# Side-chain changes in a minibinder against the sulfurtransferase TusA

The starting design was a 94-residue minibinder that sat with its third and fourth helices against a largely helical face of TusA, a sulfurtransferase from Gammaproteobacteria. All structures and outcomes were computed rather than measured, with each effect judged by comparing predicted interfaces.

Target sequence: MTSQSDKQLVVEIIDATGLKCPEPVMLLRNALRQVEGGTCLKLLATDPSTVRDVPTMCRFMHHQLVSQKEADGRYEFVVSARTLSPQD

Starting design: SMRAVREFFRLLRRALREDSEEVMKEAERFRREQGLNDPAFVMMPRHARESLKNILRAKRAGDEYAYEIYKRKAEDLIEFLDEMEEDILKELAQ

Co-folded model of the target and the binder:
């Protein structure tokens, strides 16, 4: 099996299904602090509060919300870690 | 105002440190009275309230192990509150 044509982003998956507020957002926030800027992480969640909370956290922590999907009571968020310089 | 933001976040941190529903209610009332309506000001008290509920549930159950775990999680949330407050104040100063 080869991946020579892959242009996929490096994605770590954070499984927060079954967890309730504030845990899914806190797990995502903590993971984003540990990766290089531009790294994409995926959060899996079932708590409906994440629908509003993940975009809000991204806005204030200056992460990029790349995508947000919902199906069958499950939510997926792909977030790119901020690339701002330490001066910011 | 920046003073109102500082007081709001101070009350949230105090509620979590003192295991206090009364301080939590005071923070929520203060938010409404000061007209702090941006999504961050709605999200953060909900996160604090849910954290406090977990702390108090463990306390009522006499579950010292769970209580310690939730108090440590509350310290992480306090750090997040500090970060949110700093960013909001920075934006207000612009």
């Amino acid at each position: 099996m080869t991946s020579q044509s892959d242009k996929q982003l490096v994605v770590e998956i954070i499984d927060a299904t079954g967890l309730k507020c504030p845990e899914p957002v806190m797990l995502l926030r903590n993971a984003l602090r540990q990766v290089e800027g531009g790294t994409c992480l995926k959060l899996l969640a079932t708590d409906p509060s994440t629908v509003r909370d993940v975009p809000t956290m991204c806005r204030f922590m200056h992460h990029q919300l790349v995508s947000q999907k919902e199906a069958d009571g499950r939510y997926e968020f792909v977030v790119s870690a901020r690339t701002l310089s330490p001066q910011d | 105002s920046m003073r109102a933001v500082r007081e709001f976040f101070r009350l949230l941190r105090r509620a979590l440190r003192e295991d206090s529903e009364e301080v939590m209610k005071e923070a929520e009332r203060f938010r409404r009275e000061q007209g702090l309506n941006d999504p961050a000001f709605v999200m953060m008290p909900r996160h604090a309230r849910e954290s406090l509920k977990n702390i108090l549930r463990a306390k009522r159950a006499g579950d010292e192990y769970a209580y310690e775990i939730y108090k440590r999680k509350a310290e992480d949330l306090i750090e997040f509150l500090d970060e949110m407050e700093e960013d909001i104040l920075k934006e207000l100063a612009q």

On binder helix 3, Ala40 touched target Phe60, Met43 lay against Asp53 and Thr56, Arg46 paired with Asp53, and His47 and Glu50 met Cys21. On helix 4, Phe80 rested among target Met26, Arg29, Met57 and Met61, while binder Met84, Asp87 and Ile88 gathered around target Phe60. Further salt bridges joined binder Asp38 to target Arg59, Lys73 to Glu23, and Glu83 to Arg29 and Arg33. All changes below were made in the binder.

## 1. p.Ala40Pro

The p.Ala40Pro candidate greatly underperformed the starting design in silico. Ala40 had touched target Phe60, and with proline the binder could not be placed reliably. Proline restricts the backbone and lacks an amide hydrogen, but the contacts did not establish why it cost so much here.

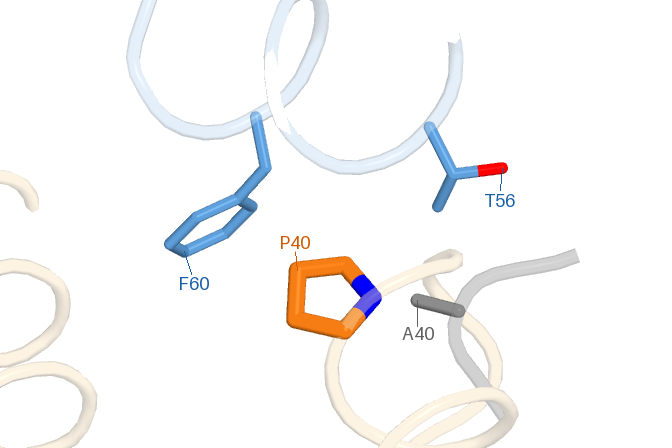
The p.Ala40Pro change, with the old side chain in gray, the new one in orange, and target Thr56 and Phe60 in blue. These views use one predicted model apiece and draw its polar contacts as dashes; the description keeps to bonds found in a majority of the models.

## 2. p.His47Met/p.Tyr65Ala

Together, p.His47Met/p.Tyr65Ala gave a predicted gain and became the best design so far. Met47 gave up histidine's hydrogen bond to target Asp53, kept Cys21, Pro22 and Val25, and reached Met26. Binder Leu77 also gained contact with Met26, and binder Glu91 paired with target Arg59. Position 65 made no steady target contact in either form. A flexible, nonpolar methionine plausibly suited this hydrophobic patch, although neither change was tested alone.

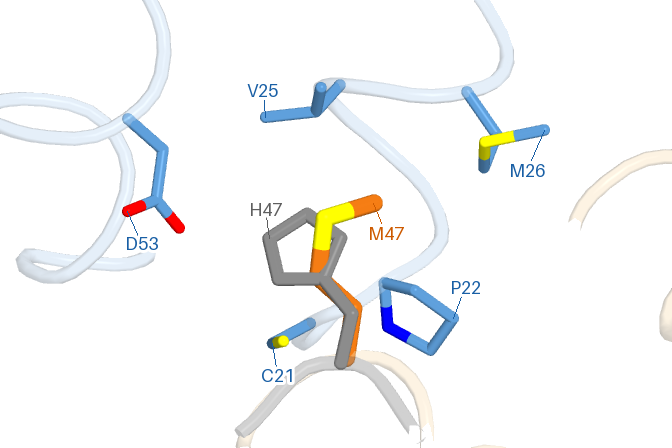
The p.His47Met change beside target Cys21, Pro22, Val25, Met26 and Asp53.

## 3. p.Asn54Ser

The p.Asn54Ser change was predicted to be neutral and was not kept. Neither side chain at this helix 3 position engaged the target consistently.

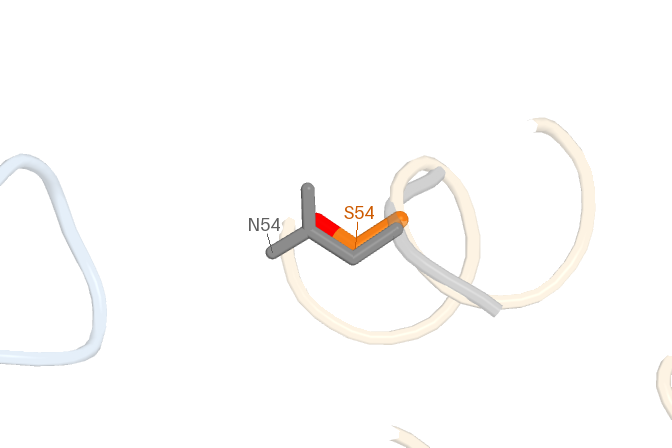
The p.Asn54Ser change, with no target residue near enough to draw.

## 4. p.Met43Arg/p.Leu77Lys

A large predicted loss followed p.Met43Arg/p.Leu77Lys. Met43 had lain against target Asp53 and Thr56, and Leu77 against Met26, but the candidate had no dependable binding arrangement. Burying positive charges in place of nonpolar side chains was probably costly, though their separate effects were unresolved.

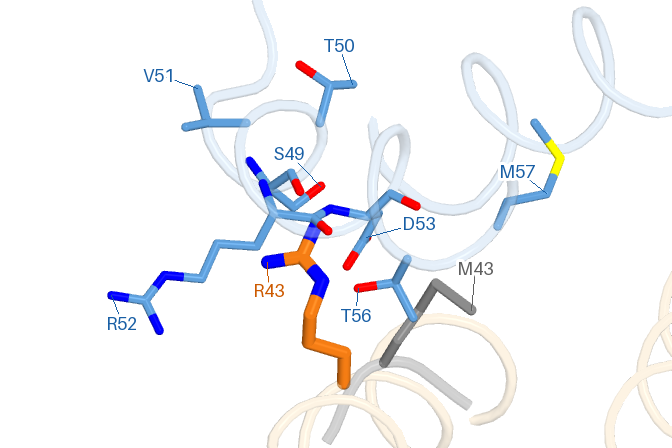
The p.Met43Arg change, overlaid on the earlier design's pose, near target Ser49, Arg52, Asp53, Thr56 and Met57.

## 5. p.Phe80Lys/p.Glu83Asp

The p.Phe80Lys/p.Glu83Asp pair was predicted to destabilize the complex severely. Phe80 had contacted three target methionines and Glu83 had bridged Arg29 and Arg33; afterwards the binder's position was uncertain. Lysine likely suited the methionine cluster poorly, and the shorter aspartate may have struggled to reach the arginines. Either or both could have been responsible.

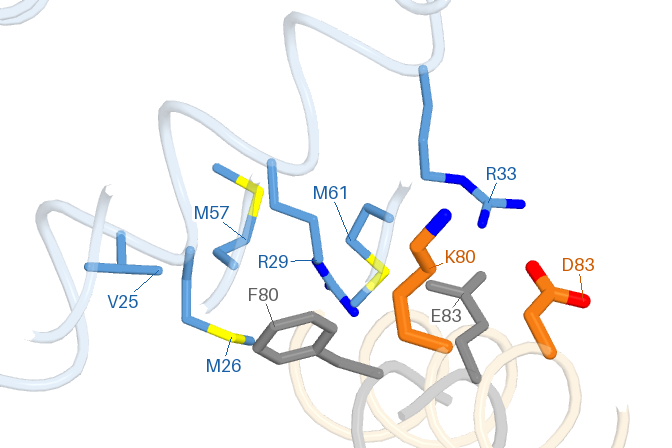
The p.Phe80Lys/p.Glu83Asp changes with target Val25, Met26, Arg29, Arg33, Met57 and Met61.

## 6. p.Ser51Thr

With p.Ser51Thr, the candidate matched the best design so far in silico and was set aside. Both side chains only grazed target Pro22 from helix 3. Binder Leu77 and Glu91 lost their respective contacts with target Met26 and Arg59, at no evident cost.

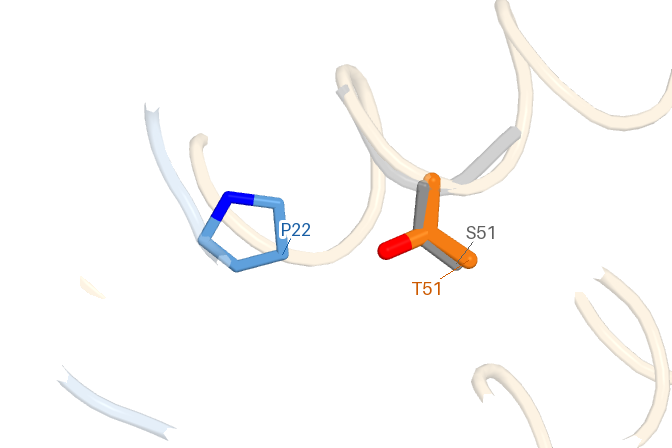
The p.Ser51Thr change next to target Pro22.

## 7. p.Phe80Val

The p.Phe80Val candidate underperformed in silico. Valine retained target Met26, Arg29 and Met61 but fell short of Met57, and binder Glu79 lost a salt bridge to target Arg33. Hydrophobic character alone seemed insufficient: the site apparently favored the size of the aromatic ring.

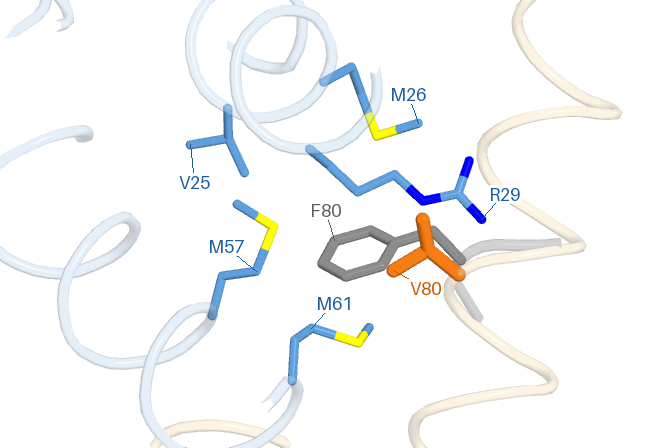
The p.Phe80Val change among target Val25, Met26, Arg29, Met57 and Met61.

## 8. p.Met47Leu/p.Glu83Tyr

Combining p.Met47Leu/p.Glu83Tyr produced a predicted loss. The shorter, branched leucine kept target Pro22 and Val25 but not Cys21 or Met26. Tyrosine stayed against target Met61 but forfeited both arginine salt bridges. Binder Met84, Asp87 and Glu91 also each lost a contact. Reduced packing and lost charge pairing were both plausible causes.

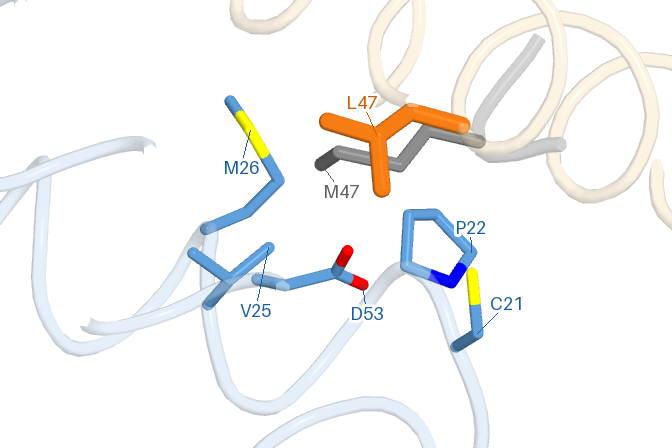
The p.Met47Leu change with target Cys21, Pro22, Val25, Met26 and Asp53.

## 9. p.Ser51Trp/p.Glu79Trp

The p.Ser51Trp/p.Glu79Trp changes were predicted to destabilize the complex. Trp51 pressed against target Pro22 and Glu23, while Trp79, on helix 4, exchanged salt bridges to Arg29 and Arg33 for packing against Arg33. Binder Lys73 and Leu77 lost their packing against target Glu23 and Met26, suggesting that one or both bulky rings disturbed the neighboring fit.

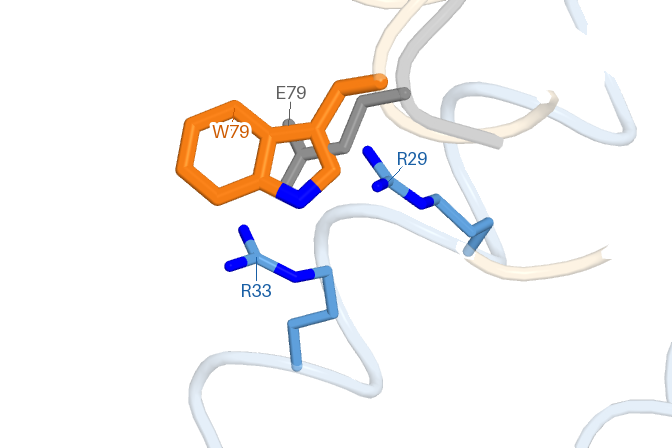
The p.Glu79Trp change facing target Arg29 and Arg33.

## 10. p.Glu79Gln

The p.Glu79Gln change made little predicted difference and was not retained. Glutamine merely brushed target Arg29 and Arg33, where glutamate had formed salt bridges. Those bridges appeared dispensable, perhaps because binder Glu83 paired with the same arginines.

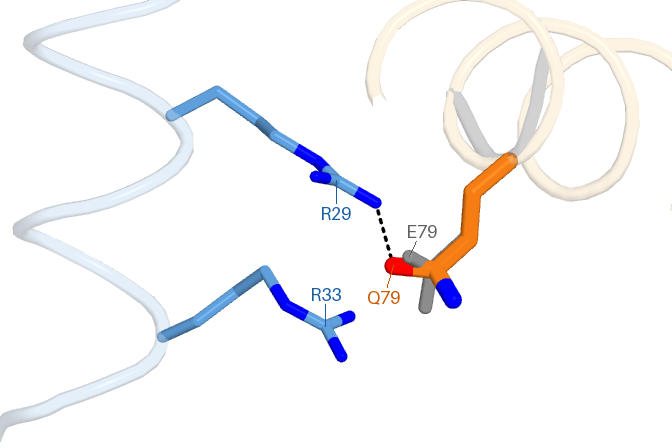
The p.Glu79Gln change beside target Arg29 and Arg33.

## 11. p.Asp87Ala

The p.Asp87Ala candidate outperformed the best design so far in silico and replaced it. Both residues contacted target Phe60 from helix 4, and binder Glu79 lost its bridge to target Arg33, so no new contact explained the gain. Removing a charge beside the aromatic ring may have made that surface easier to bury.

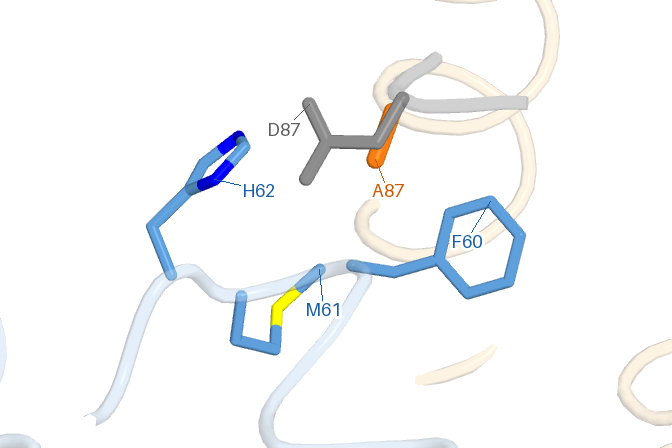
The p.Asp87Ala change near target Phe60, Met61 and His62.

## 12. p.Ala15Met/p.Ala40Pro

Neither gain nor loss was predicted for p.Ala15Met/p.Ala40Pro, and the pair was dropped. Position 15, on helix 1, had no lasting target contact before or after. Pro40 touched target Thr56 as well as Phe60, while binder Asp38 lost its salt bridge to target Arg59.

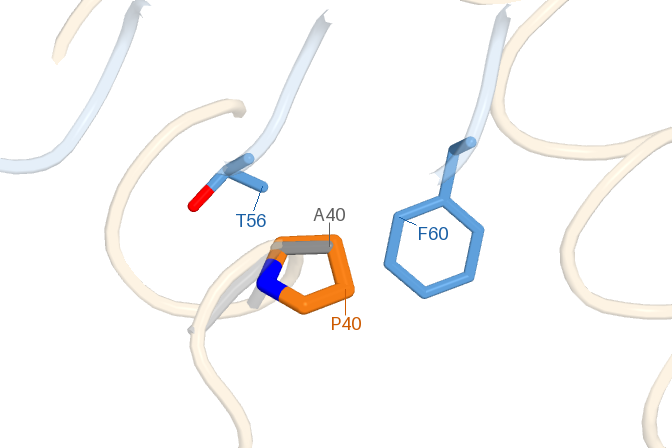
The p.Ala40Pro change against target Thr56 and Phe60.

## 13. p.Met84Trp

A predicted loss accompanied p.Met84Trp. Tryptophan kept target Phe60 and Met61 and added Thr56 and Met57, but binder Ala87 parted from Phe60 and Glu91 from Arg59. The larger ring may have held the end of helix 4 away from the target.

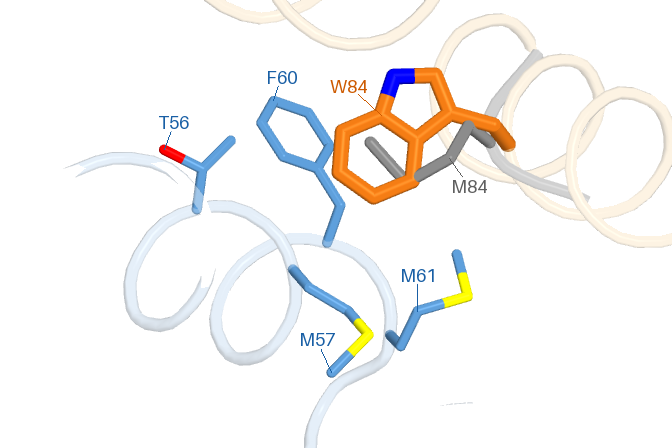
The p.Met84Trp change among target Thr56, Met57, Phe60 and Met61.

## 14. p.Ala40Pro

Alone, p.Ala40Pro was level with the best design so far in silico and was not adopted. Proline again added target Thr56, while binder Asp38 and Met84 lost target Arg59 and Met61, respectively. The contrast with candidate 1 suggested that the changes accumulated since then made proline tolerable, though the contacts did not show how.

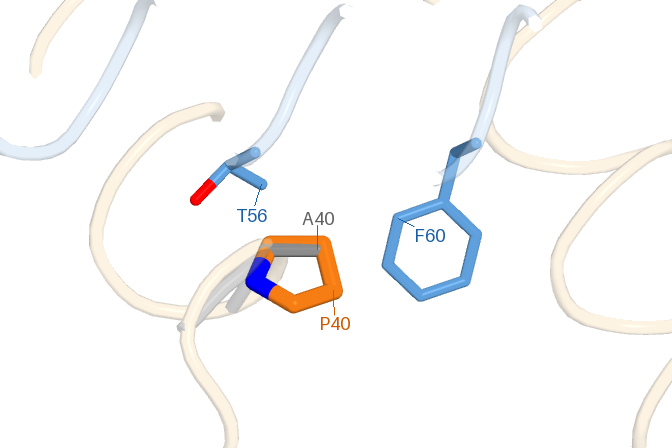
The p.Ala40Pro change with target Thr56 and Phe60.

## 15. p.Asp38Ser/p.Ala40Pro

The p.Asp38Ser/p.Ala40Pro candidate left predicted stability about the same and was not carried forward. In the loop before helix 3, serine lost aspartate's contacts with target Arg59 and Phe60, while Pro40 met Thr56 and Phe60. The loop's salt bridge seemed to matter little here.

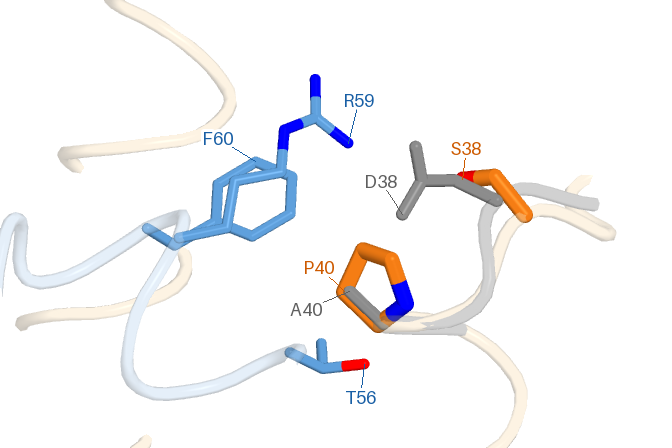
The p.Asp38Ser/p.Ala40Pro changes near target Thr56, Arg59 and Phe60.

## 16. p.Asp38Glu

The p.Asp38Glu change was neutral in silico and was not kept. Glutamate preserved the charge but held neither target Arg59 nor Phe60, again suggesting that these loop contacts contributed little.

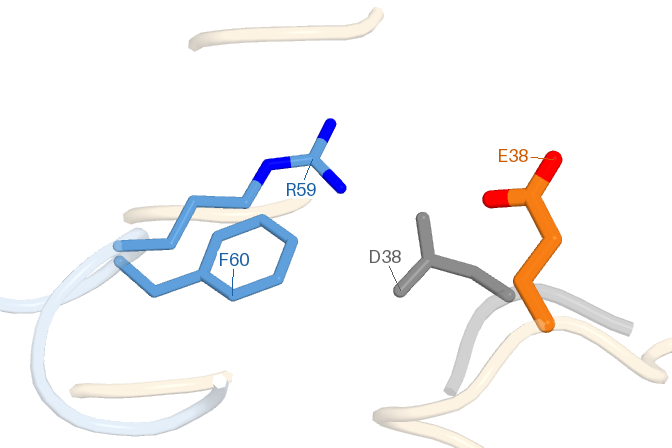
The p.Asp38Glu change beside target Arg59 and Phe60.

## The best design and what the predictions favored

Candidate 11, carrying p.His47Met/p.Tyr65Ala/p.Asp87Ala, was the best overall. It far outperformed the starting design in silico, and its interface was predicted with confidence.

Final design: SMRAVREFFRLLRRALREDSEEVMKEAERFRREQGLNDPAFVMMPRMARESLKNILRAKRAGDEAAYEIYKRKAEDLIEFLDEMEEAILKELAQ

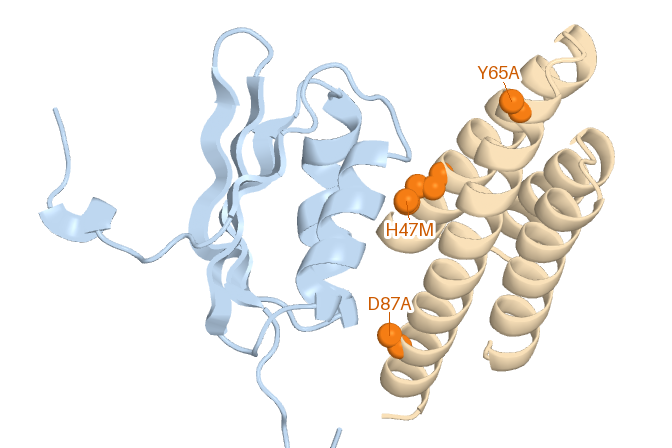
The final complex, with the target in pale blue, the binder in pale orange, and side chains differing from the start as orange spheres.

The predictions favored well-fitted nonpolar side chains over the target's hydrophobic surfaces. Single changes gave the clearest evidence: phenylalanine over valine at binder position 80 in the methionine cluster, and methionine over tryptophan at 84 and alanine over aspartate at 87, both beside target Phe60. Paired changes gave less direct support for Met47 on the patch from target Cys21 to Met26, for nonpolar Met43 and Leu77, and for Glu83 opposite target Arg29 and Arg33.

Binder Arg46 and Lys73 complemented target Asp53 and Glu23 but were never varied. The salt bridges of binder Asp38 and Glu79 appeared optional, and modest changes at 51 and 54 were tolerated. The predictions argued against positive charges at the nonpolar positions, a smaller side chain at 80, and added bulk at 84 or at 51 and 79 together. Proline at 40 was neutral at best, and its predicted effect depended on the rest of the binder.